# A nanobody against an antibiotic biosynthesis monooxygenase

The starting design was a 118-residue nanobody, modelled against a helix and neighbouring strands of an antibiotic biosynthesis monooxygenase from Actinomycetes.

Target: MYTFINRFTVSGDAAEFEGLLGKITEYMSRQPGFRSYKLYRSSNDPKVYVETAEWDDGGSHKQAVGRDGFRALVGPVMKLATAEPGPFELVSQQVG

Starting nanobody: EVQLVESGGGLVQPGGSLRLSCAASGYTLDDMNVGWYRQAPGKGREFVAAILVGDDTLYADSVKGRFTISRDNSKNTVYLQMNSLRAEDTAVYYCAALDLEYFHYSYWGQGTQVTVSS

Co-folded model of the target and the binder:
């Protein structure tokens, strides 16, 4: 299980940002090894979003981001937001 | 250990021109999306221009037609040519690179000051 988390700070149009991320996640959801995705908007600062994605493994994620389909979609995000992406490991989990 | 160094800022009169450079060391920029952002006092960081892998370009509406971003891979450098400068262009300009292989914005420069004033 490979977890990818990315914190965005949006300076452009928020609706355009969400629409573009929707296109990106539609593409990513068809890639080998994709498991799940969530996009959160901060309740305290509406310019801040956090996305989380789960993949089978880091190799699957690396292959997905290396394909031309992803590369064509991600560039325009630079105009709308800055990003702080990274991989994460699950440390603990509690289920109710 | 990647470093990005911005240079070329300074004081210029309205209507003038400056060329900013973003030079990288520690790896090559040719497989990265590279952007320029700026921050004026009391304001948030704002997108200016980007050059993508494959050399497509993006511009903020406020600079389109006045600024030109370009890349010289032989010098591992991205340039921002700023023409017809206005007082509202006054800011610290930052270069940032996105590593498409790992999707990291891990590489930001320290900034170069541009001041447009009479």
């Amino acid at each position: 299980m490979y977890t990818f988390i990315n914190r965005f700070t949006v300076s452009g149009d928020a609706a355009e940002f969400e629409g573009l991320l929707g296109k990106i996640t539609e593409y990513m959801s068809r890639q080998p090894g994709f498991r799940s995705y969530k996009l959160y908007r901060s309740s305290n600062d509406p310019k801040v979003y956090v996305e989380t994605a789960e993949w089978d493994d880091g190799g699957s994620h690396k292959q997905a981001v290396g394909r031309d389909g992803f590369r064509a979609l991600v560039g325009p995000v630079m105009k709308l937001a800055t990003a702080e992406p990274g991989p994460f490991e699950l440390v603990s989990q509690q289920v109710g | 250990e990647v470093q990005l160094v911005e240079s070329g800022g300074g004081l210029v009169q309205p209507g003038g021109s400056l060329r900013l450079s973003c030079a990288a060391s520690g790896y090559t920029l040719d497989d990265m999306n590279v952007g320029w952002y700026r921050q004026a006092p009391g304001k948030g960081r704002e997108f200016v221009a980007a050059i993508l892998v494959g050399d497509d370009t993006l511009y903020a509406d406020s600079v389109k037609g006045r600024f030109t971003i370009s890349r010289d891979n032989s010098k591992n450098t991205v340039y921002l040519q700023m023409n017809s400068l206005r007082a509202e262009d006054t800011a610290v300009y930052y270069c940032a690179a996105l590593d498409l292989e790992y999707f990291h914005y891990s590489y930001w420069g320290q900034g170069t000051q541009v001041t447009v004033s009479s």

Numbering runs sequentially along each chain, not by an antibody scheme. The binder's N33, F47 and A50 gathered around target M78, while Y37 hydrogen-bonded to that residue's backbone. In CDR3, L100 lay against target R71, E101 formed a salt bridge with target K62, and F103 reached target F4, F70, V74 and P85.

All structures and effects on binding described here were computed, not measured. Each candidate carried substitutions in the binder and was compared with the reference, the best design up to that point.

## CDR2 and CDR3 along the helix

The first candidate, V to W at position 53 with L to A at position 100, ranked better and became the reference. Valine had only grazed target R71, whereas tryptophan spread across D68, R71 and A72, as a broad ring can on a helix surface. Alanine gave up most of leucine's contact with R71, and the binder settled differently. The added surface plausibly helped, though neither substitution was tested alone.

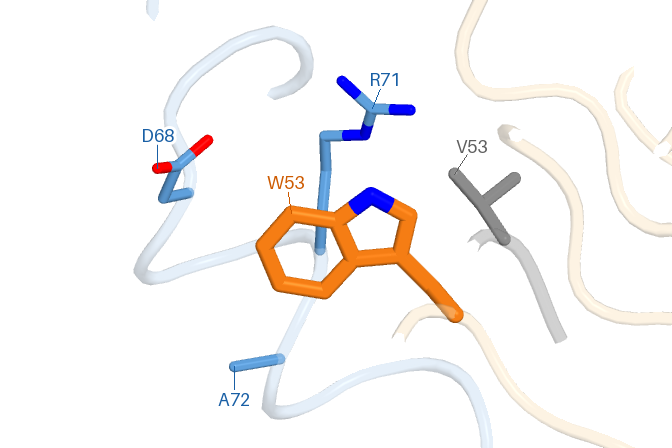
V to W at position 53 near target D68, R71 and A72, with the old side chain gray, the new orange and target residues blue. Throughout, dashed lines are the polar contacts of just the one model drawn; a bond that most other predictions lack is treated as absent in the text.

L to Y at position 52 with Y to V at position 102 came out behind. Tyrosine covered target G75 and P76 as leucine had, and position 102 traded faint contact with target F4 and P85 for faint contact with H61 and V65. Mixed gains and losses elsewhere left the cause unclear.

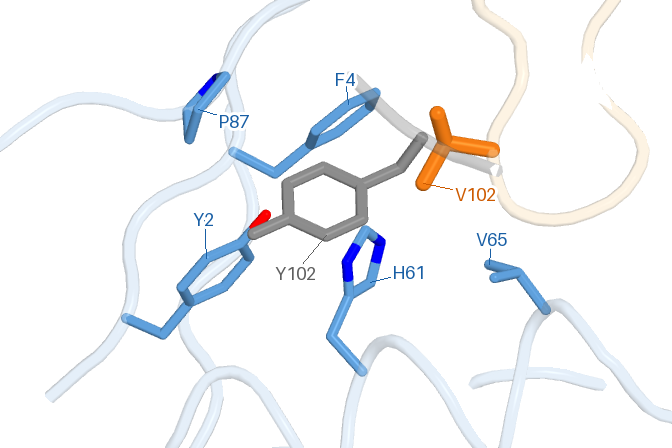
Y to V at position 102, with target F4, H61 and V65.

Combining Y to W at position 59, L to M at position 98 and Y to A at position 105 left the ranking about level. W59 gained a backbone hydrogen bond to target K79, and methionine kept leucine's contacts with target V74 and M78. Alanine largely gave up tyrosine's hold on target A83 and P85, so gains and losses may have cancelled.

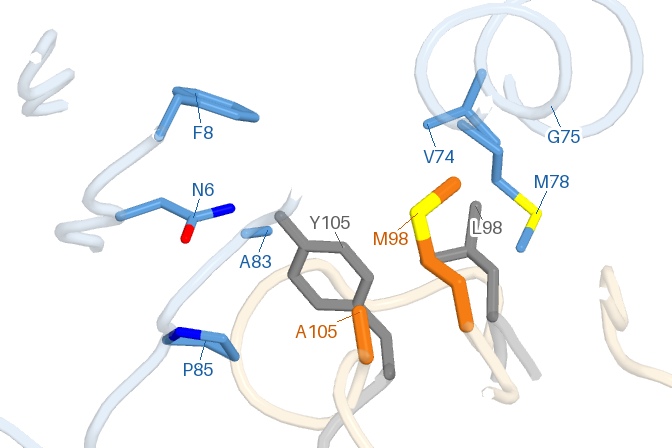
L to M at position 98 and Y to A at position 105, with target V74, M78, A83 and P85.

D to N at position 31 with Y to K at position 105 also ranked about the same, and the reference stood. Position 31 lost its backbone hydrogen bond to target R71, and lysine merely brushed target P85. The binder moved, bringing its F103 against target F70 and V74, perhaps in compensation.

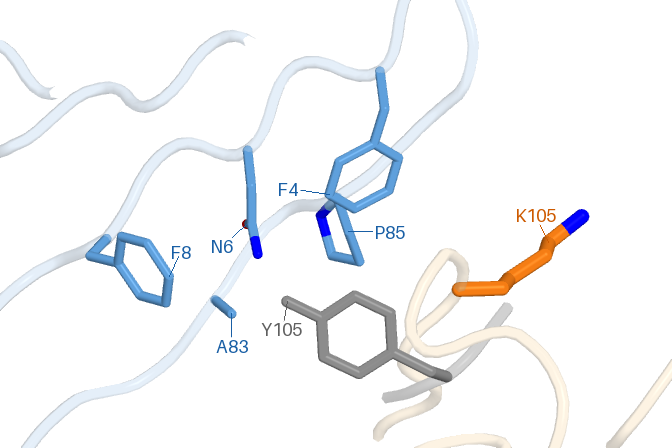
Y to K at position 105, with target A83 and P85.

A to D at position 50 with Y to R at position 102 ranked far worse. The complex could not be modelled reliably, leaving no new contacts to read. A50 had sat beside target M78, where a charge would probably be costly to bury, but the arginine may also have contributed.

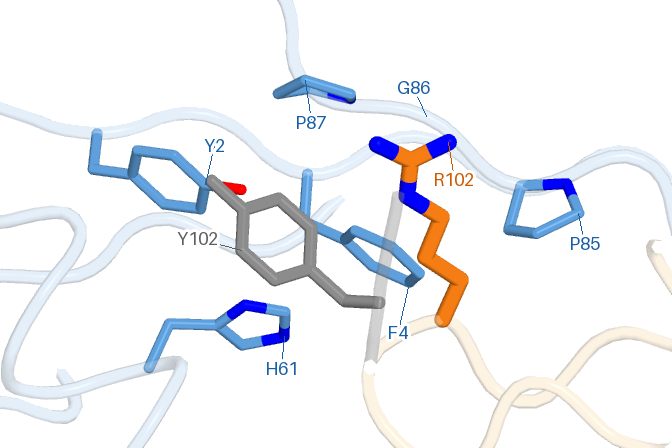
Y to R at position 102, laid onto the earlier design's pose, near target F4, H61 and P85.

## Between the helices and the strands

F to G at position 103, H to M at position 104 and S to T at position 106 came out ahead, giving a new reference. Histidine had made no lasting contact, but methionine reached among target F8, I24, V74 and V77, and its backbone hydrogen-bonded to target N6. A flexible, nonpolar side chain suits such a hydrophobic pocket. Threonine, replacing a serine that had skimmed target A83, rested on T82 and hydrogen-bonded to the A83 backbone. F103 had by then been only grazing target P85, and glycine may have freed the loop to settle. The three shared the credit.

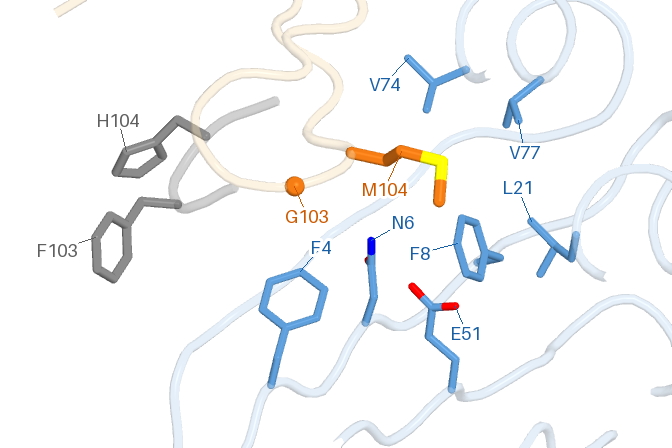
H to M at position 104 and F to G at position 103, with the old binder laid onto the new pose, near target N6, F8, V74 and V77.

On this background, D to N at position 31 with Y to K at position 105 ranked better and was carried forward. N31 just reached target R71, and lysine lay on target P85 as tyrosine had. These contacts did not explain the gain. Unlike before, however, there was no bond to R71 or contact with A83 for the pair to lose.

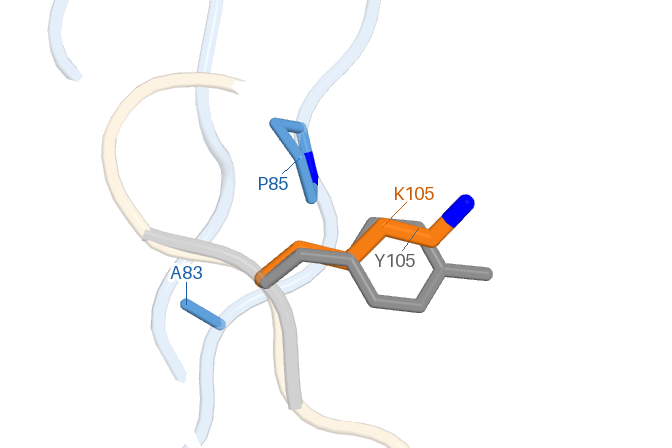
Y to K at position 105, with target A83 and P85.

V to I at position 34 with D to L at position 99 came out ahead and became the reference. Position 34 still only skirted target M78, and neither residue at 99 engaged the target consistently. Any benefit may have arisen within the nanobody itself.

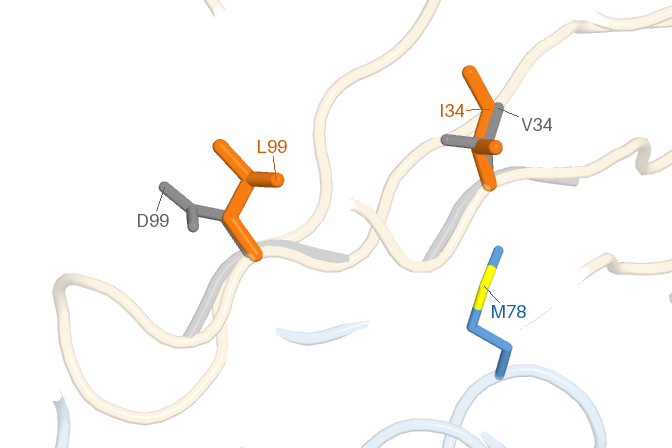
V to I at position 34 and D to L at position 99, with target M78.

G to K at position 35 with L to M at position 98 fell far behind, yielding no dependable model of the complex. G35 had bordered target M78, and L98 had rested on V77 and M78. Since methionine had been tolerated earlier, the likelier cause was a long, charged lysine where there had been no side chain.

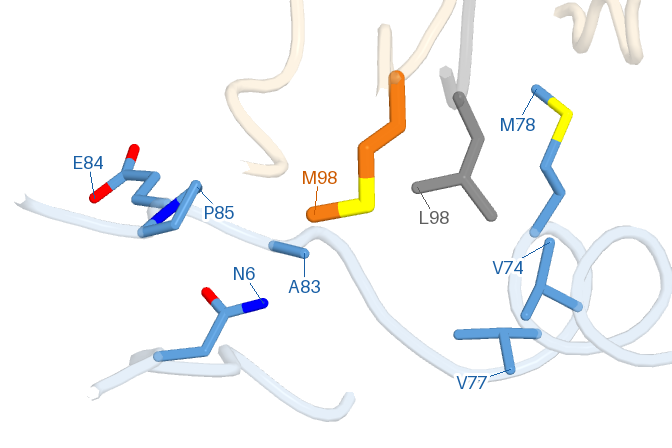
L to M at position 98, laid onto the earlier design's pose, near target V74, V77 and M78.

## The CDR3 tip and its pocket

Y to W at position 27 with G to H at position 103 ranked worse. Position 27 lost a marginal contact with target R71. Histidine pressed against target F4, H61 and V65, which glycine had only approached, and hydrogen-bonded to E51 and H61. Extra contacts thus did not ensure a better rank, perhaps because the loop favoured glycine's flexibility.

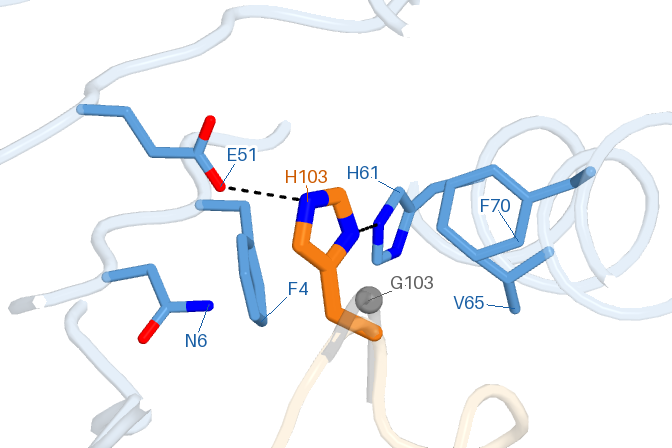
G to H at position 103, with target F4, E51, H61 and V65.

L to D at position 52 with M to L at position 104 ranked far worse. Aspartate abandoned target G75 and P76, a nonpolar patch offering little to a charge, and the binder's N33 and W53 also lost helix contacts. L104 kept the bond to target N6 but touched F70 in place of I24.

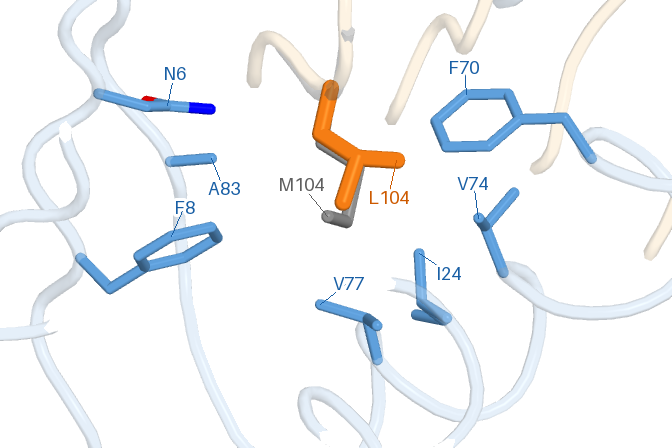
M to L at position 104, with target N6, F8, I24 and F70.

Pairing Y to Q at position 27 with M to L at position 104 came out behind. Glutamine lost the slight contact with target R71, and leucine again missed target I24. The smaller setback suggested that D52 had added to the previous one.

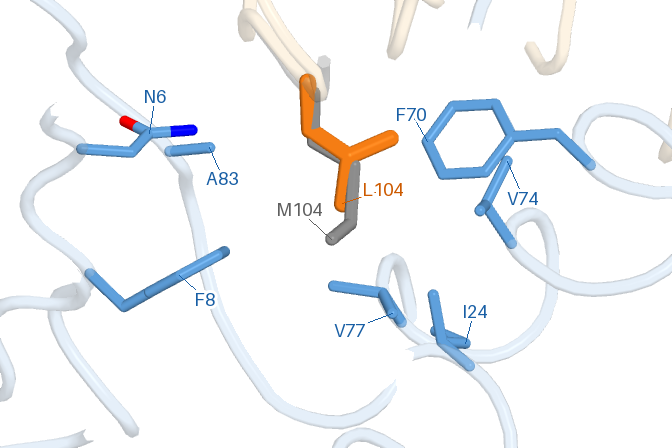
M to L at position 104, with target I24, F70, V74 and V77.

## Around target M78

I to T at position 34 with L to I at position 98 ranked far worse. Threonine stayed at the margin of target M78, while I98 kept M78 but lost V77. The backbone bond to target N6 passed from binder residue 104 to 103, suggesting a displaced loop.

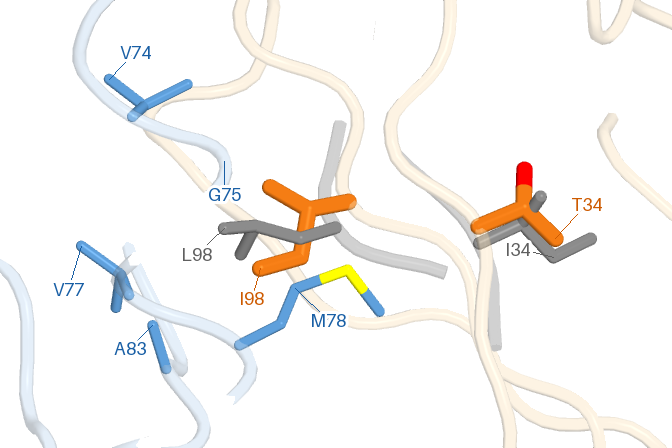
L to I at position 98 and I to T at position 34, with target V77 and M78.

L to I at position 98, E to Y at position 101 and T to S at position 106 also came out far behind. Here isoleucine touched target V74, V77 and M78, position 101 stayed peripheral, and serine retained threonine's contacts. The binder's Y37 lost its bond to the target A81 backbone, as in the preceding two candidates, but that hardly explained so large a drop. Branching near the backbone at 98 may have strained the loop.

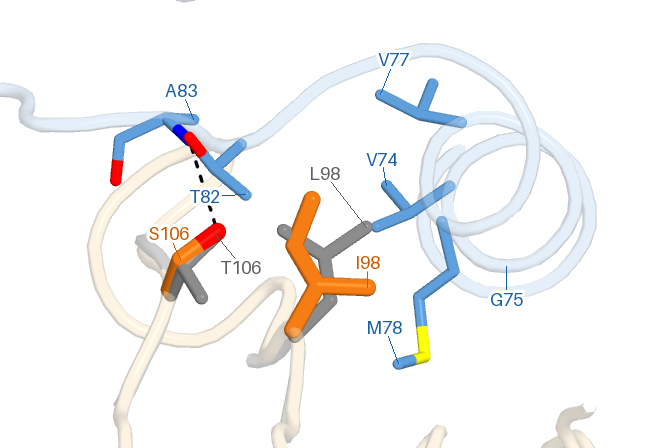
L to I at position 98 and T to S at position 106, with target V77, M78, T82 and A83.

A to F at position 96, L to R at position 98 and G to R at position 103 ranked far worse, with no trustworthy placement of the binder. The first two added bulk and charge beside hydrophobic target M78, and the third replaced the loop's glycine. Any of them could have been disruptive.

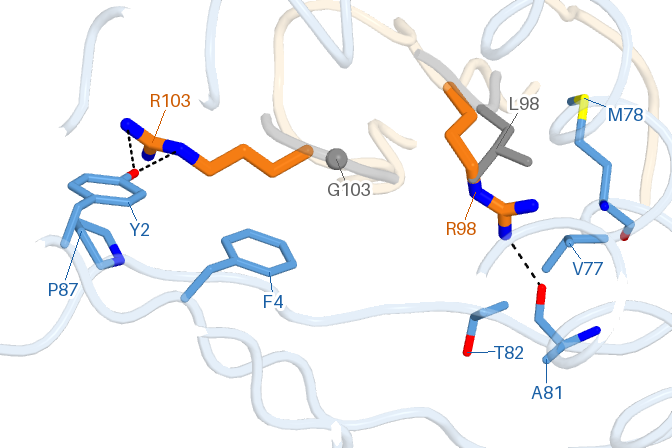
G to R at position 103 and L to R at position 98, with target F4, V77 and M78.

## The loop around position 104

N to D at position 33, Y to G at position 102 and M to I at position 104 came out behind. Aspartate kept target G75 but lost M78, and glycine shed tyrosine's faint contacts. Isoleucine gained target F70 and A83 but, like leucine, missed I24.

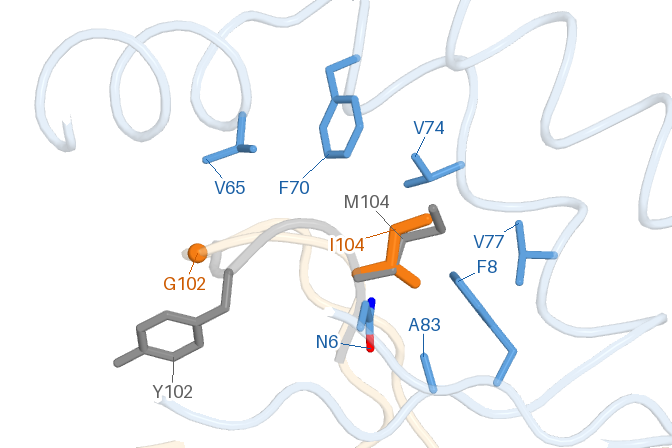
M to I at position 104 and Y to G at position 102, with target F8, F70, V74 and A83.

Y to G at position 102, M to L at position 104 and K to A at position 105 ranked worse. Position 102 remained marginal, and alanine still met target P85. Leucine lost both target I24 and V77, again suggesting that methionine's longer reach mattered.

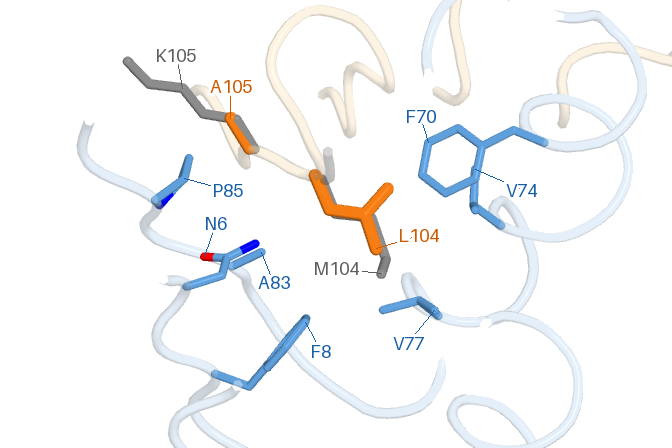
M to L at position 104 and K to A at position 105, with target F8, V74, V77 and P85.

## The assembled interface

The best design was the reference that had acquired I34 and L99, alongside N31, W53, A100, G103, M104, K105 and T106. It ranked far better than the start, with a confidently predicted interface.

Final nanobody: EVQLVESGGGLVQPGGSLRLSCAASGYTLDNMNIGWYRQAPGKGREFVAAILWGDDTLYADSVKGRFTISRDNSKNTVYLQMNSLRAEDTAVYYCAALLAEYGMKTYWGQGTQVTVSS

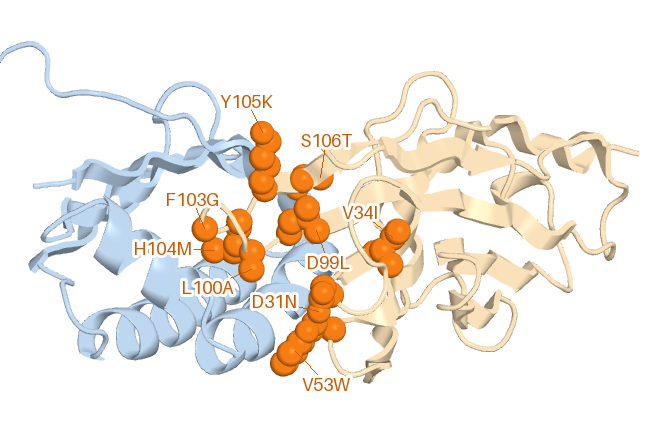
The final complex, with the target pale blue, the binder pale orange and side chains that differ from the start as orange spheres.

The predictions favoured a largely nonpolar cradle for target M78, built from binder N33, Y37, F47, A50 and L98. Along the helix, they favoured leucine at 52 over target G75 and P76, and a broad aromatic at 53 over target D68, R71 and A72, accompanied by a small residue at 100. In CDR3, they favoured glycine at 103, methionine at 104 reaching target I24, and threonine at 106 beside target T82, with hydrogen bonds to target N6 and A83 anchoring the loop.

They disfavoured charges near target M78 and G75 (binder positions 33, 35, 50, 52 and 98), isoleucine at 98, larger residues at 103, and shorter, branched side chains at 104. Because substitutions always came in combination, each preference remains an inference.